Let's begin with our starting design, a 76-residue minibinder, and with how it sits on its target, a DUF4468 domain-containing protein. Everything I say about structures and binding comes from computational prediction, not measurement.

The target: MKKLLLFLTLSTIFVNAQSFKLSPDGIINEKDTAKNYIVLDFADKSQAELFKATRMYLQKQFNSPDNVISIVDNDQIVVNAVAKYAVSNLDYTYQDIYTFKDGKIKYQPTIKYLQTNSNYSSSKLPYRGFDGIYNDNGQLNRENLKEPLEKYLNSKLTQIKTGIQKELTDNNF

The starting binder: LSNLPLEYDPDMTNEEALEAIRIAADLAAQGDEEAEEALEDLVQGFSQANGGNLTPDQVAFISEQFAKVEAWKESQ

Folding the sequences together gives this model.
């Protein structure tokens, strides 16, 4: 019974949840394809609280956070990093931008490129272009990467929201 | 009874996840297609759970697992 109630609650949240998908021009919001971002709602939290919680969350995600995290006042955090083996045998090189307002975080991920994780060969796979995920004409070229990469992006989105929520809870002393 | 997880389980320790990855790769290197799909899912989940921030030893271990599967495919 408790597990059924949990699933019903998650289903309700999921019905209202935003998600990312790939397009020829980059990562887009599935529910609003003109946007390359998702807004995370945190009712009754100030911009400063959301900034602090997000910074604390992100600092725990990296071995050397100062190398990958850039801060622009309390308004914005930029992450430039590599996720090792994020998709099959490929590394995921990315930029994430977090923009803060009272009650809201705007989260904007960008794929820079994918790269083989090998000591013998290190070929960059561009998002769009020759031998990219999409070709120059905007047609899906690497068909095997779309679904796994969308899964990765949307799992990461869930982890980010949960992780920021945990920091907000743990810091309410 | 394979005991191979088909998907990454976030309740796994890093040691458990790496062992599951090794087992999946060994089976995939014998032609088990379900194990190859599991290998890719386990690696992606392991990477995600660690924020994509793997140690050099973890990177080398996973690279070796994929290399075993490639070697088997080339031998066919």
């Amino acid at each position: 019974m408790k597990k059924l109630l949990l699933f019903l609650t998650l289903s309700t949240i999921f019905v209202n949840a935003q998600s990312f998908k790939l397009s020829p021009d980059g990562i887009i919001n599935e529910k609003d394809t003109a946007k390359n971002y998702i807004v995370l709602d945190f009712a009754d939290k100030s911009q400063a609280e959301l900034f602090k919680a997000t910074r604390m969350y992100l600092q725990k995600q990296f071995n050397s956070p100062d190398n990958v995290i850039s801060i622009v006042d309390n308004d914005q955090i930029v992450v430039n990093a590599v996720a090792k083996y994020a998709v099959s045998n490929l590394d995921y090189t990315y930029q994430d931008i977090y923009t803060f307002k009272d009650g809201k975080i705007k989260y904007q991920p960008t794929i820079k490129y994918l790269q083989t994780n090998s000591n013998y060969s290190s070929s960059k796979l561009p998002y769009r272009g020759f031998d990219g995920i999409y070709n120059d004409n905007g047609q899906l070229n690497r068909e095997n990467l779309k679904e796994p990469l969308e899964k990765y992006l949307n799992s990461k989105l869930t982890q980010i929201k949960t992780g920021i929520q945990k920091e907000l809870t743990d810091n309410n002393f | 009874l394979s005991n191979l997880p088909l998907e990454y389980d976030p309740d796994m320790t890093n040691e458990e996840a790496l062992e599951a990855i090794r087992i999946a790769a060994d089976l995939a290197a014998q032609g088990d297609e379900e194990a190859e799909e599991a290998l890719e899912d386990l690696v992606q989940g392991f990477s995600q759970a660690n924020g994509g921030n793997l140690t050099p030893d973890q990177v080398a271990f996973i690279s070796e697992q994929f290399a075993k599967v490639e070697a088997w495919k080339e031998s066919q």

The binder presents its second and third helices and the loop between them. Its Val43, Leu54, Ile62 and Phe66 gather around Tyr85, in a loop of the target, while its Ser47 and Gly52 hydrogen-bond to the backbone of the neighboring Lys84. Helix 2 also reaches a target helix, where the binder's Asp41 forms a salt bridge with Lys151, and its Gln44 and Gln48 rest against Tyr152.

Each round edits the best design so far, which I'll call the template, and is judged against it.

## Round 1: L54E and F66N

Under L54E and F66N together, predicted affinity for the target falls sharply. In the template, the binder's loop residue Leu54 lies against the target's Lys84 and Tyr85, and Phe66, on helix 3, covers Tyr85, Ser88 and Asn89. The variant has no reliable pose. Making both side chains polar probably strips away Tyr85's hydrophobic surroundings, though we can't divide the blame.

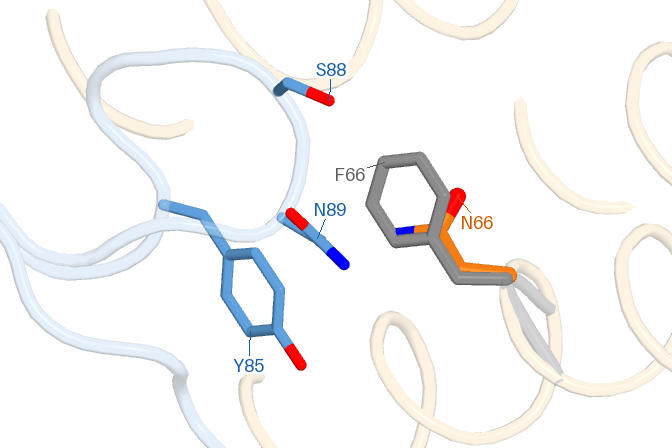
F66N near the target's Tyr85, Ser88 and Asn89, with the variant overlaid on the earlier pose, the old side chain gray, the new one orange and target residues blue. These views use one predicted model apiece and draw its polar contacts as dashes; the text counts only contacts that most of the models share.

## Round 2: N50L and S63F

Applied to the template, N50L with S63F is predicted to favor binding. On helix 2, Asn50 only grazed the target's Gln61, and leucine makes no lasting contact. On helix 3, Phe63 keeps serine's backbone hydrogen bond with the target's Tyr85 and adds packing against the loop of Asn117, Ser118 and Asn119. Meanwhile, the binder's Gln44 loses its bond to Ala86, and Gln48 its packing against Ser155. The new ring is the likelier source of the gain, but it isn't tested alone. Both edits go into the template.

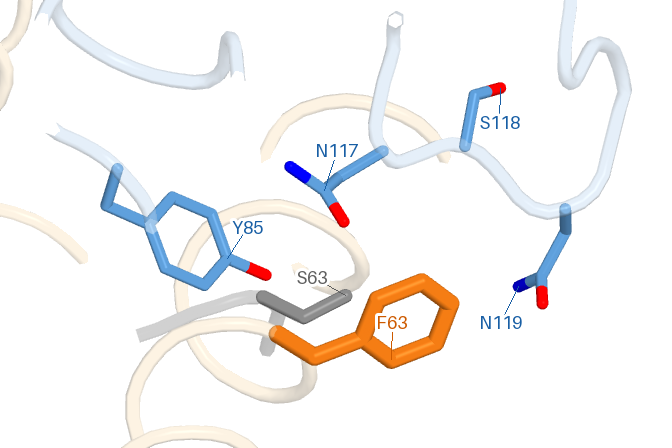
S63F with the target's Tyr85, Asn117, Ser118 and Asn119.

## Round 3: Q44L

Once Q44L is introduced, the design is expected to be a far weaker binder. Gln44, on helix 2, touches the target's Ala86 and Pro148 and hydrogen-bonds to the Pro148 backbone. With leucine, no trustworthy pose emerges. Leucine is similar in size but has no amide, which suggests that this spot needs a hydrogen-bonding side chain.

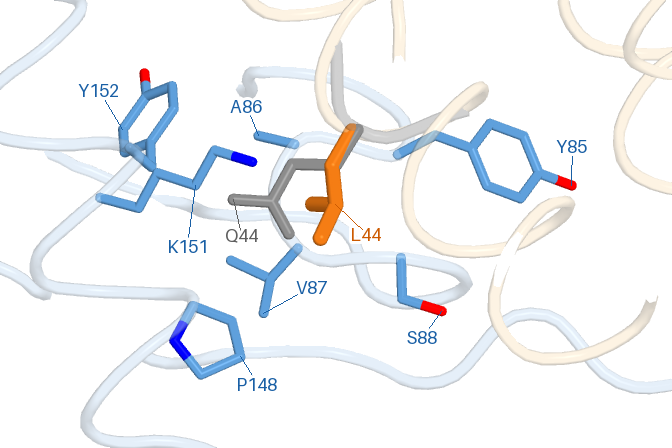
Q44L overlaid on the earlier pose, among the target's Tyr85 through Ser88, Pro148, Lys151 and Tyr152.

## Round 4: S47T

Relative to the template, S47T makes the modelled interaction much weaker. Ser47, a turn further along helix 2, hydrogen-bonds to the target's Lys84 backbone and sits against Tyr85. Threonine keeps the hydroxyl, yet the variant can't be placed with confidence. Perhaps there is no room for the extra methyl so close to the target's backbone.

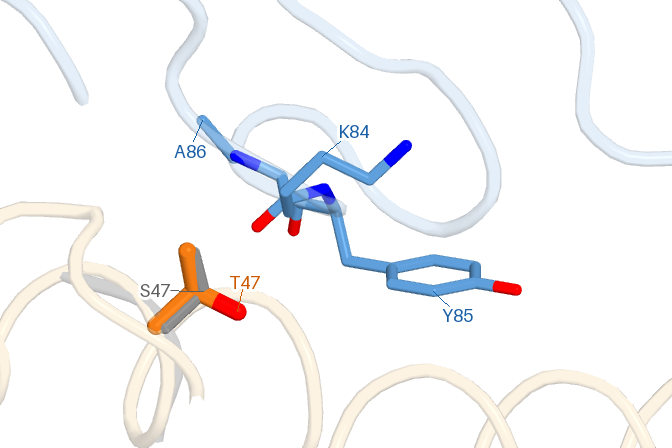
S47T overlaid on the earlier pose, beside the target's Lys84, Tyr85 and Ala86.

## Round 5: F63Y

Under F63Y, computed affinity goes down. The backbone bond with the target's Tyr85 survives, but where phenylalanine spanned Asn117 through Asn119, tyrosine meets only Ser118. Added packing of the binder's Gln48 against Ser155 and Gln159 doesn't compensate. The hydroxyl may keep the ring from settling against this loop.

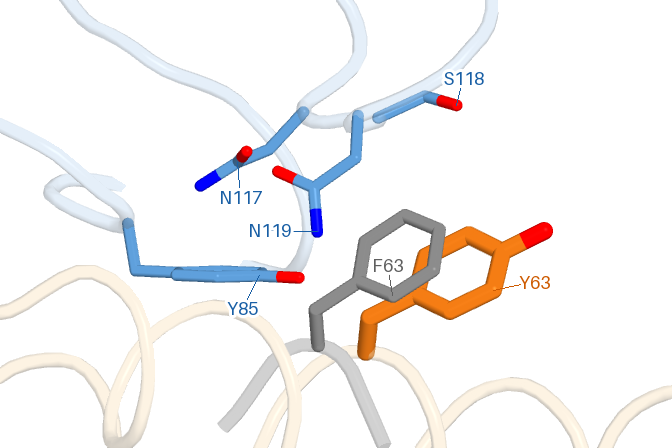
F63Y with the target's Tyr85, Asn117, Ser118 and Asn119.

## Round 6: Q48L

Applied to the template, Q48L favors binding in the prediction. Gln48, on helix 2, leaned on the target's Tyr152 and hydrogen-bonded to Ser155. Leucine gives up that bond, keeps a backbone bond with Gln159, and lies across Tyr152, Ser155 and Lys156. The aromatic ring and the lysine's carbon chain plausibly suit a nonpolar partner.

Nearby, the binder's Asp41 regains its salt bridge with Lys151, and Gln44 regains its contacts with Ala86 and Tyr152, although Ser47 stops packing against Tyr85. Notice that the same swap had the opposite result at position 44. Leu48 joins the template.

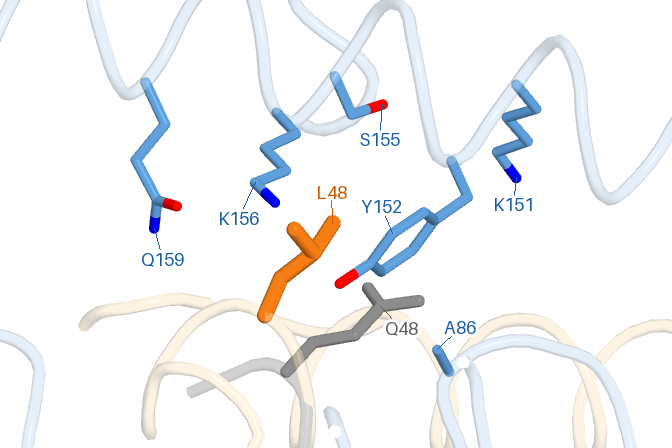
Q48L with the target's Ala86, Lys151, Tyr152, Ser155, Lys156 and Gln159.

## Round 7: I62V

With I62V introduced, the binder is predicted to be neither tighter nor weaker. Both side chains reach the target's Tyr85 from helix 3, so isoleucine's extra carbon seems dispensable. The template keeps Ile62.

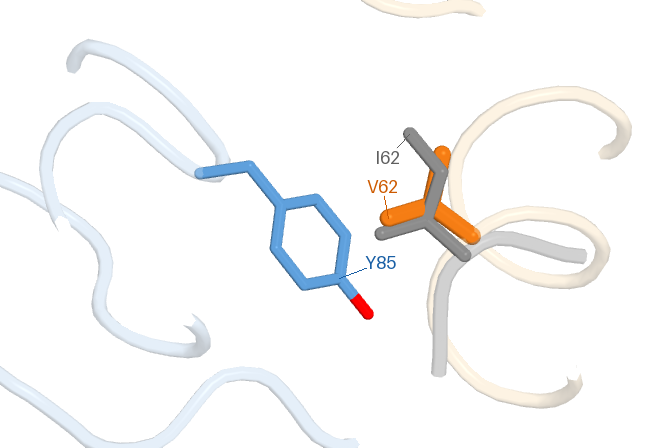
I62V beside the target's Tyr85.

## Round 8: V59I

Relative to the template, V59I leaves the computed interaction about as strong. Like valine, isoleucine at this helix 3 position rests on the target's Lys84 and Tyr85 and keeps a backbone hydrogen bond with Tyr85. The added bulk finds no new partner, and Val59 stays.

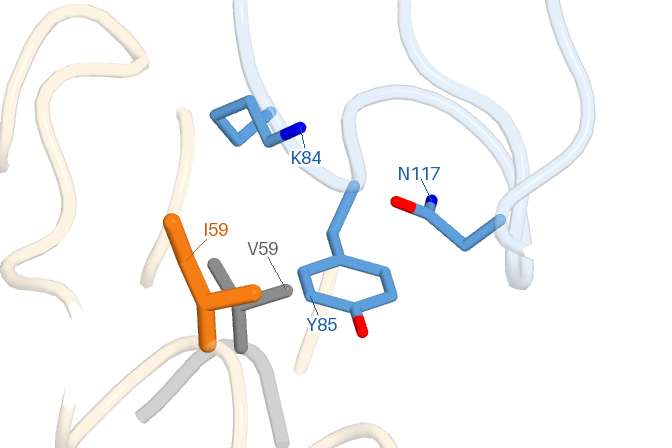
V59I with the target's Lys84, Tyr85 and Asn117.

## Round 9: E34T and V59I

Under E34T and V59I together, predicted affinity holds steady. Position 34, on helix 2, has no lasting target contact as either residue. Ile59 again touches the target's Lys84 and Tyr85, now without the backbone bond, while the binder's Phe63 picks up Asn119. Neither edit is kept.

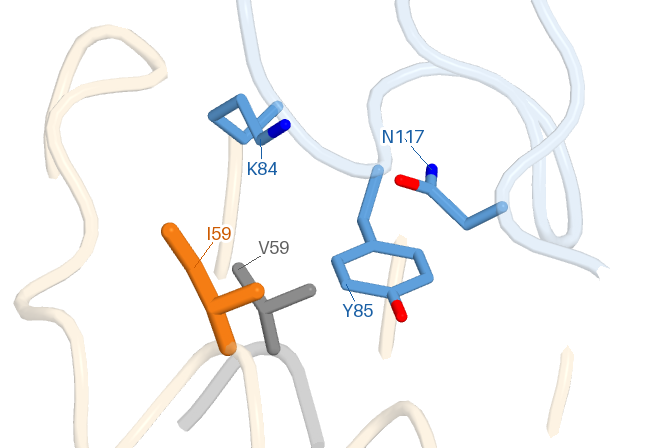
V59I beside the target's Lys84, Tyr85 and Asn117.

## Round 10: A49L

Applied to the template, A49L is expected to disfavor binding. Alanine and leucine alike only brush the target's Gln159 from helix 2. The pose shifts, however, and the binder's Asn53 comes against the target's Asn63. The contacts don't explain the loss, and we keep alanine.

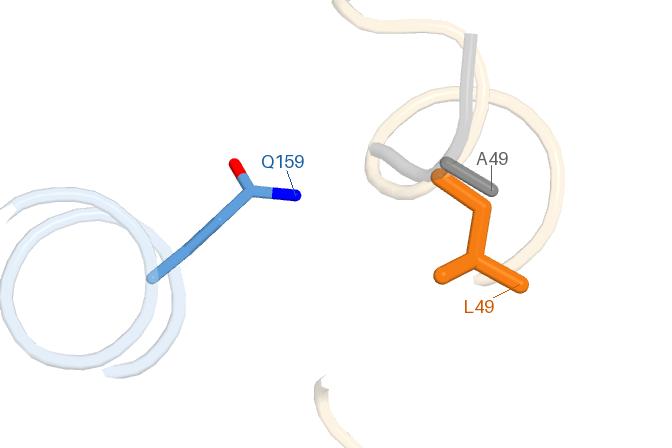
A49L near the target's Gln159.

## Round 11: N53S

Once N53S is introduced, the modelled binder is about as tight as before. Asn53, in the binder's loop, hydrogen-bonds to the target's Gln61 backbone and lies against Phe62. The shorter serine merely skims that region, so those contacts apparently contribute little. The template is unchanged.

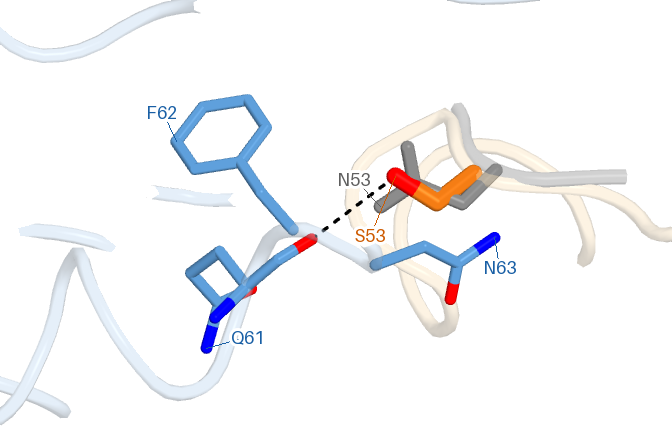
N53S with the target's Gln61, Phe62 and Asn63.

## Round 12: N3D

Relative to the template, N3D makes the predicted interaction neither stronger nor weaker. This loop position near the binder's N-terminus engages the target neither before nor after, so the new charge has no evident partner. Asn3 stays.

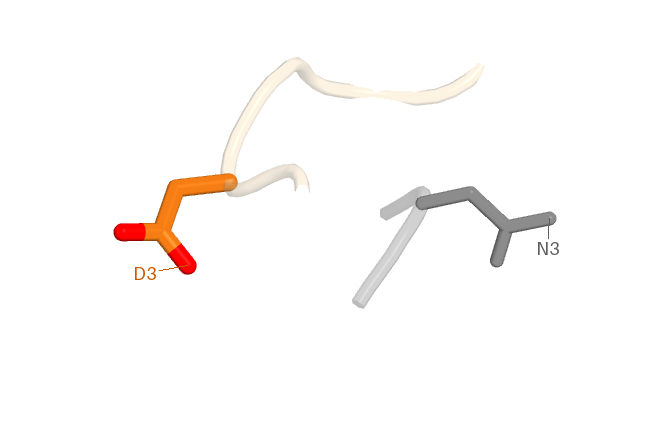
N3D with the old binder overlaid on the new pose, and no target residue close enough to draw.

## Round 13: V59D

Under V59D, predicted affinity rises sharply. Valine offered the target's Lys84 only nonpolar contact, whereas aspartate forms a salt bridge with it. Asp59 also keeps the packing and backbone bond with Tyr85, and adds a side-chain hydrogen bond to that residue. Further along helix 3, the binder's Phe63 gains Asn119, and Glu70 bonds to Ser118 and meets Tyr120.

Recall that isoleucine made no real difference here. What this spot rewards, it seems, is a well-placed negative charge. Asp59 enters the template.

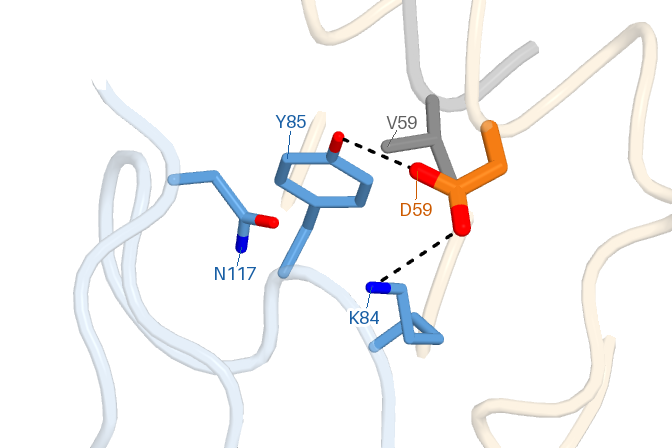
V59D with the target's Lys84, Tyr85 and Asn117.

## Round 14: E40Q and L48A

Applied to the template, E40Q with L48A disfavors binding in the model. Glu40, on helix 2, hydrogen-bonded to the target's Ser88, which glutamine hardly reaches. Ala48 still touches Tyr152 and Ser155 but lets go of Lys156 and Gln159. The binder's Ser47 gains contacts with Tyr85 and Tyr152, while Leu54 leaves Lys84. Either edit could account for the decline.

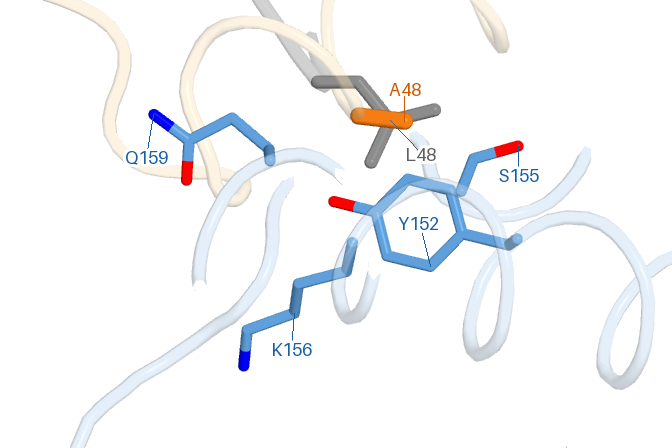
L48A with the target's Tyr152, Ser155, Lys156 and Gln159.

## Round 15: L6M and F66N

Once L6M and F66N are introduced, we have a weaker binder by prediction. Position 6, in a loop, has no stable contact either way. Asn66 retains only the target's Asn89, abandoning Tyr85 and Ser88. The binder's Glu40 also loses Ser88, and Leu54 loses Lys84. The missing ring is the probable cause, consistent with round 1, though F66N has a companion edit both times.

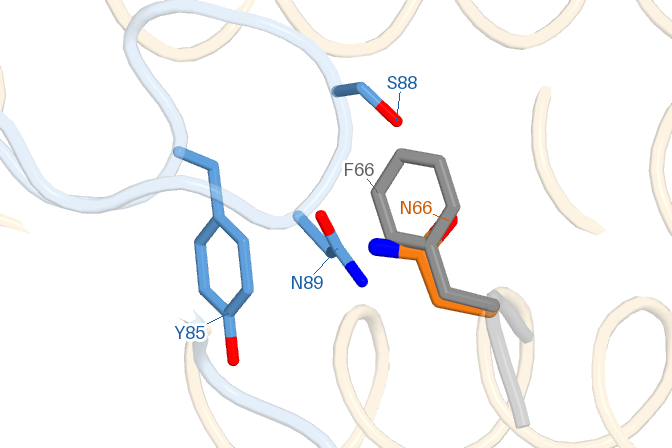
F66N with the target's Tyr85, Ser88 and Asn89.

## Round 16: L48Q and D59E

Relative to the template, L48Q with D59E makes the computed interaction weaker. Gln48 hydrogen-bonds to the target's Tyr152 backbone but gives up the Lys156 packing and the bond with Gln159. Glu59 keeps the Lys84 salt bridge but loses hold of Tyr85, as does the binder's Leu54, although Ser47 regains it. Glutamate may be too long to serve both partners. Still, round 6 already favored leucine over glutamine at 48, so we can't isolate the cost of D59E.

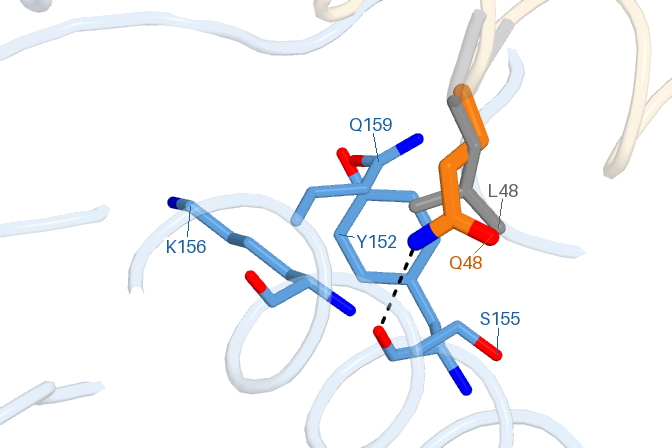
L48Q with the target's Tyr152, Ser155, Lys156 and Gln159.

## Round 17: E37D

Under E37D, expected affinity stays about level. Neither acid makes a persistent target contact from this helix 2 position, so shortening it seems to matter little. The template keeps Glu37.

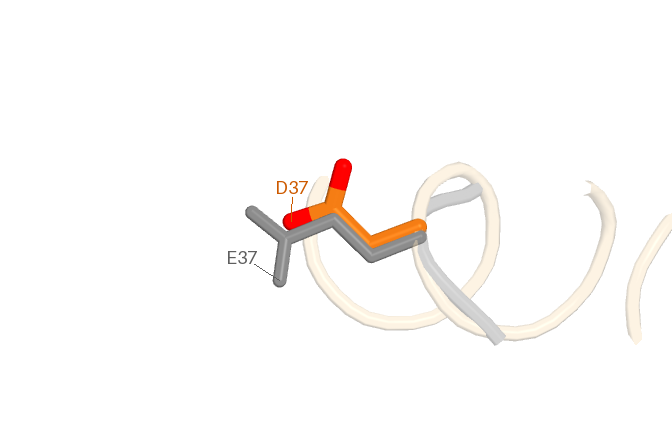
E37D, with no target residue close enough to draw.

## Where this leaves us

The best design overall comes from round 13 and carries Q48L, N50L, V59D and S63F. It is predicted to bind far better than the start, with a confidently modelled interface.

Its sequence: LSNLPLEYDPDMTNEEALEAIRIAADLAAQGDEEAEEALEDLVQGFSLALGGNLTPDQDAFIFEQFAKVEAWKESQ

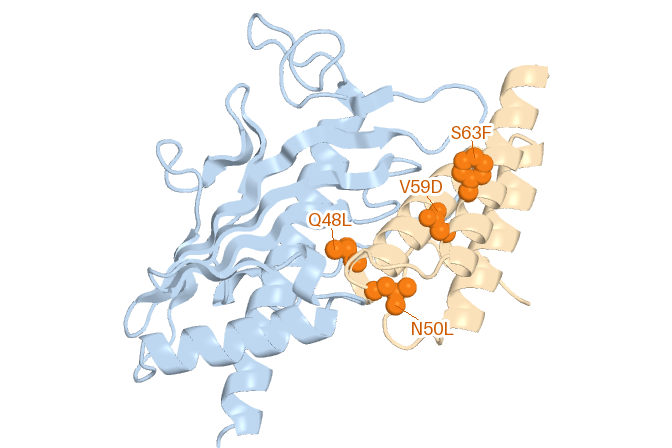
The final complex, with the target pale blue, the binder pale orange and side chains that differ from the start as orange spheres.

So what does this target want? The predictions favor a binder built around the target's Lys84 and Tyr85. The binder's Asp59 engages both, while its Val43, Leu54, Ile62 and Phe66 give the tyrosine nonpolar company, with valine tolerated at 62. On one flank, they favor phenylalanine at binder position 63 against the Asn117 to Asn119 loop. On the other, they favor leucine at 48 against the helix bearing Tyr152 and Lys156.

They also favor keeping the binder's Gln44 and small Ser47, which hydrogen-bond to the target's backbone. Its Glu40 and Asp41 supply polar links to Ser88 and Lys151, though neither was tested alone.

The predictions argue most strongly against leucine at 44, threonine at 47, and making 54 and 66 polar together. They also disfavor tyrosine at 63 and leucine at 49, while the edits tried at 3, 34, 37 and 53 offer no clear gain.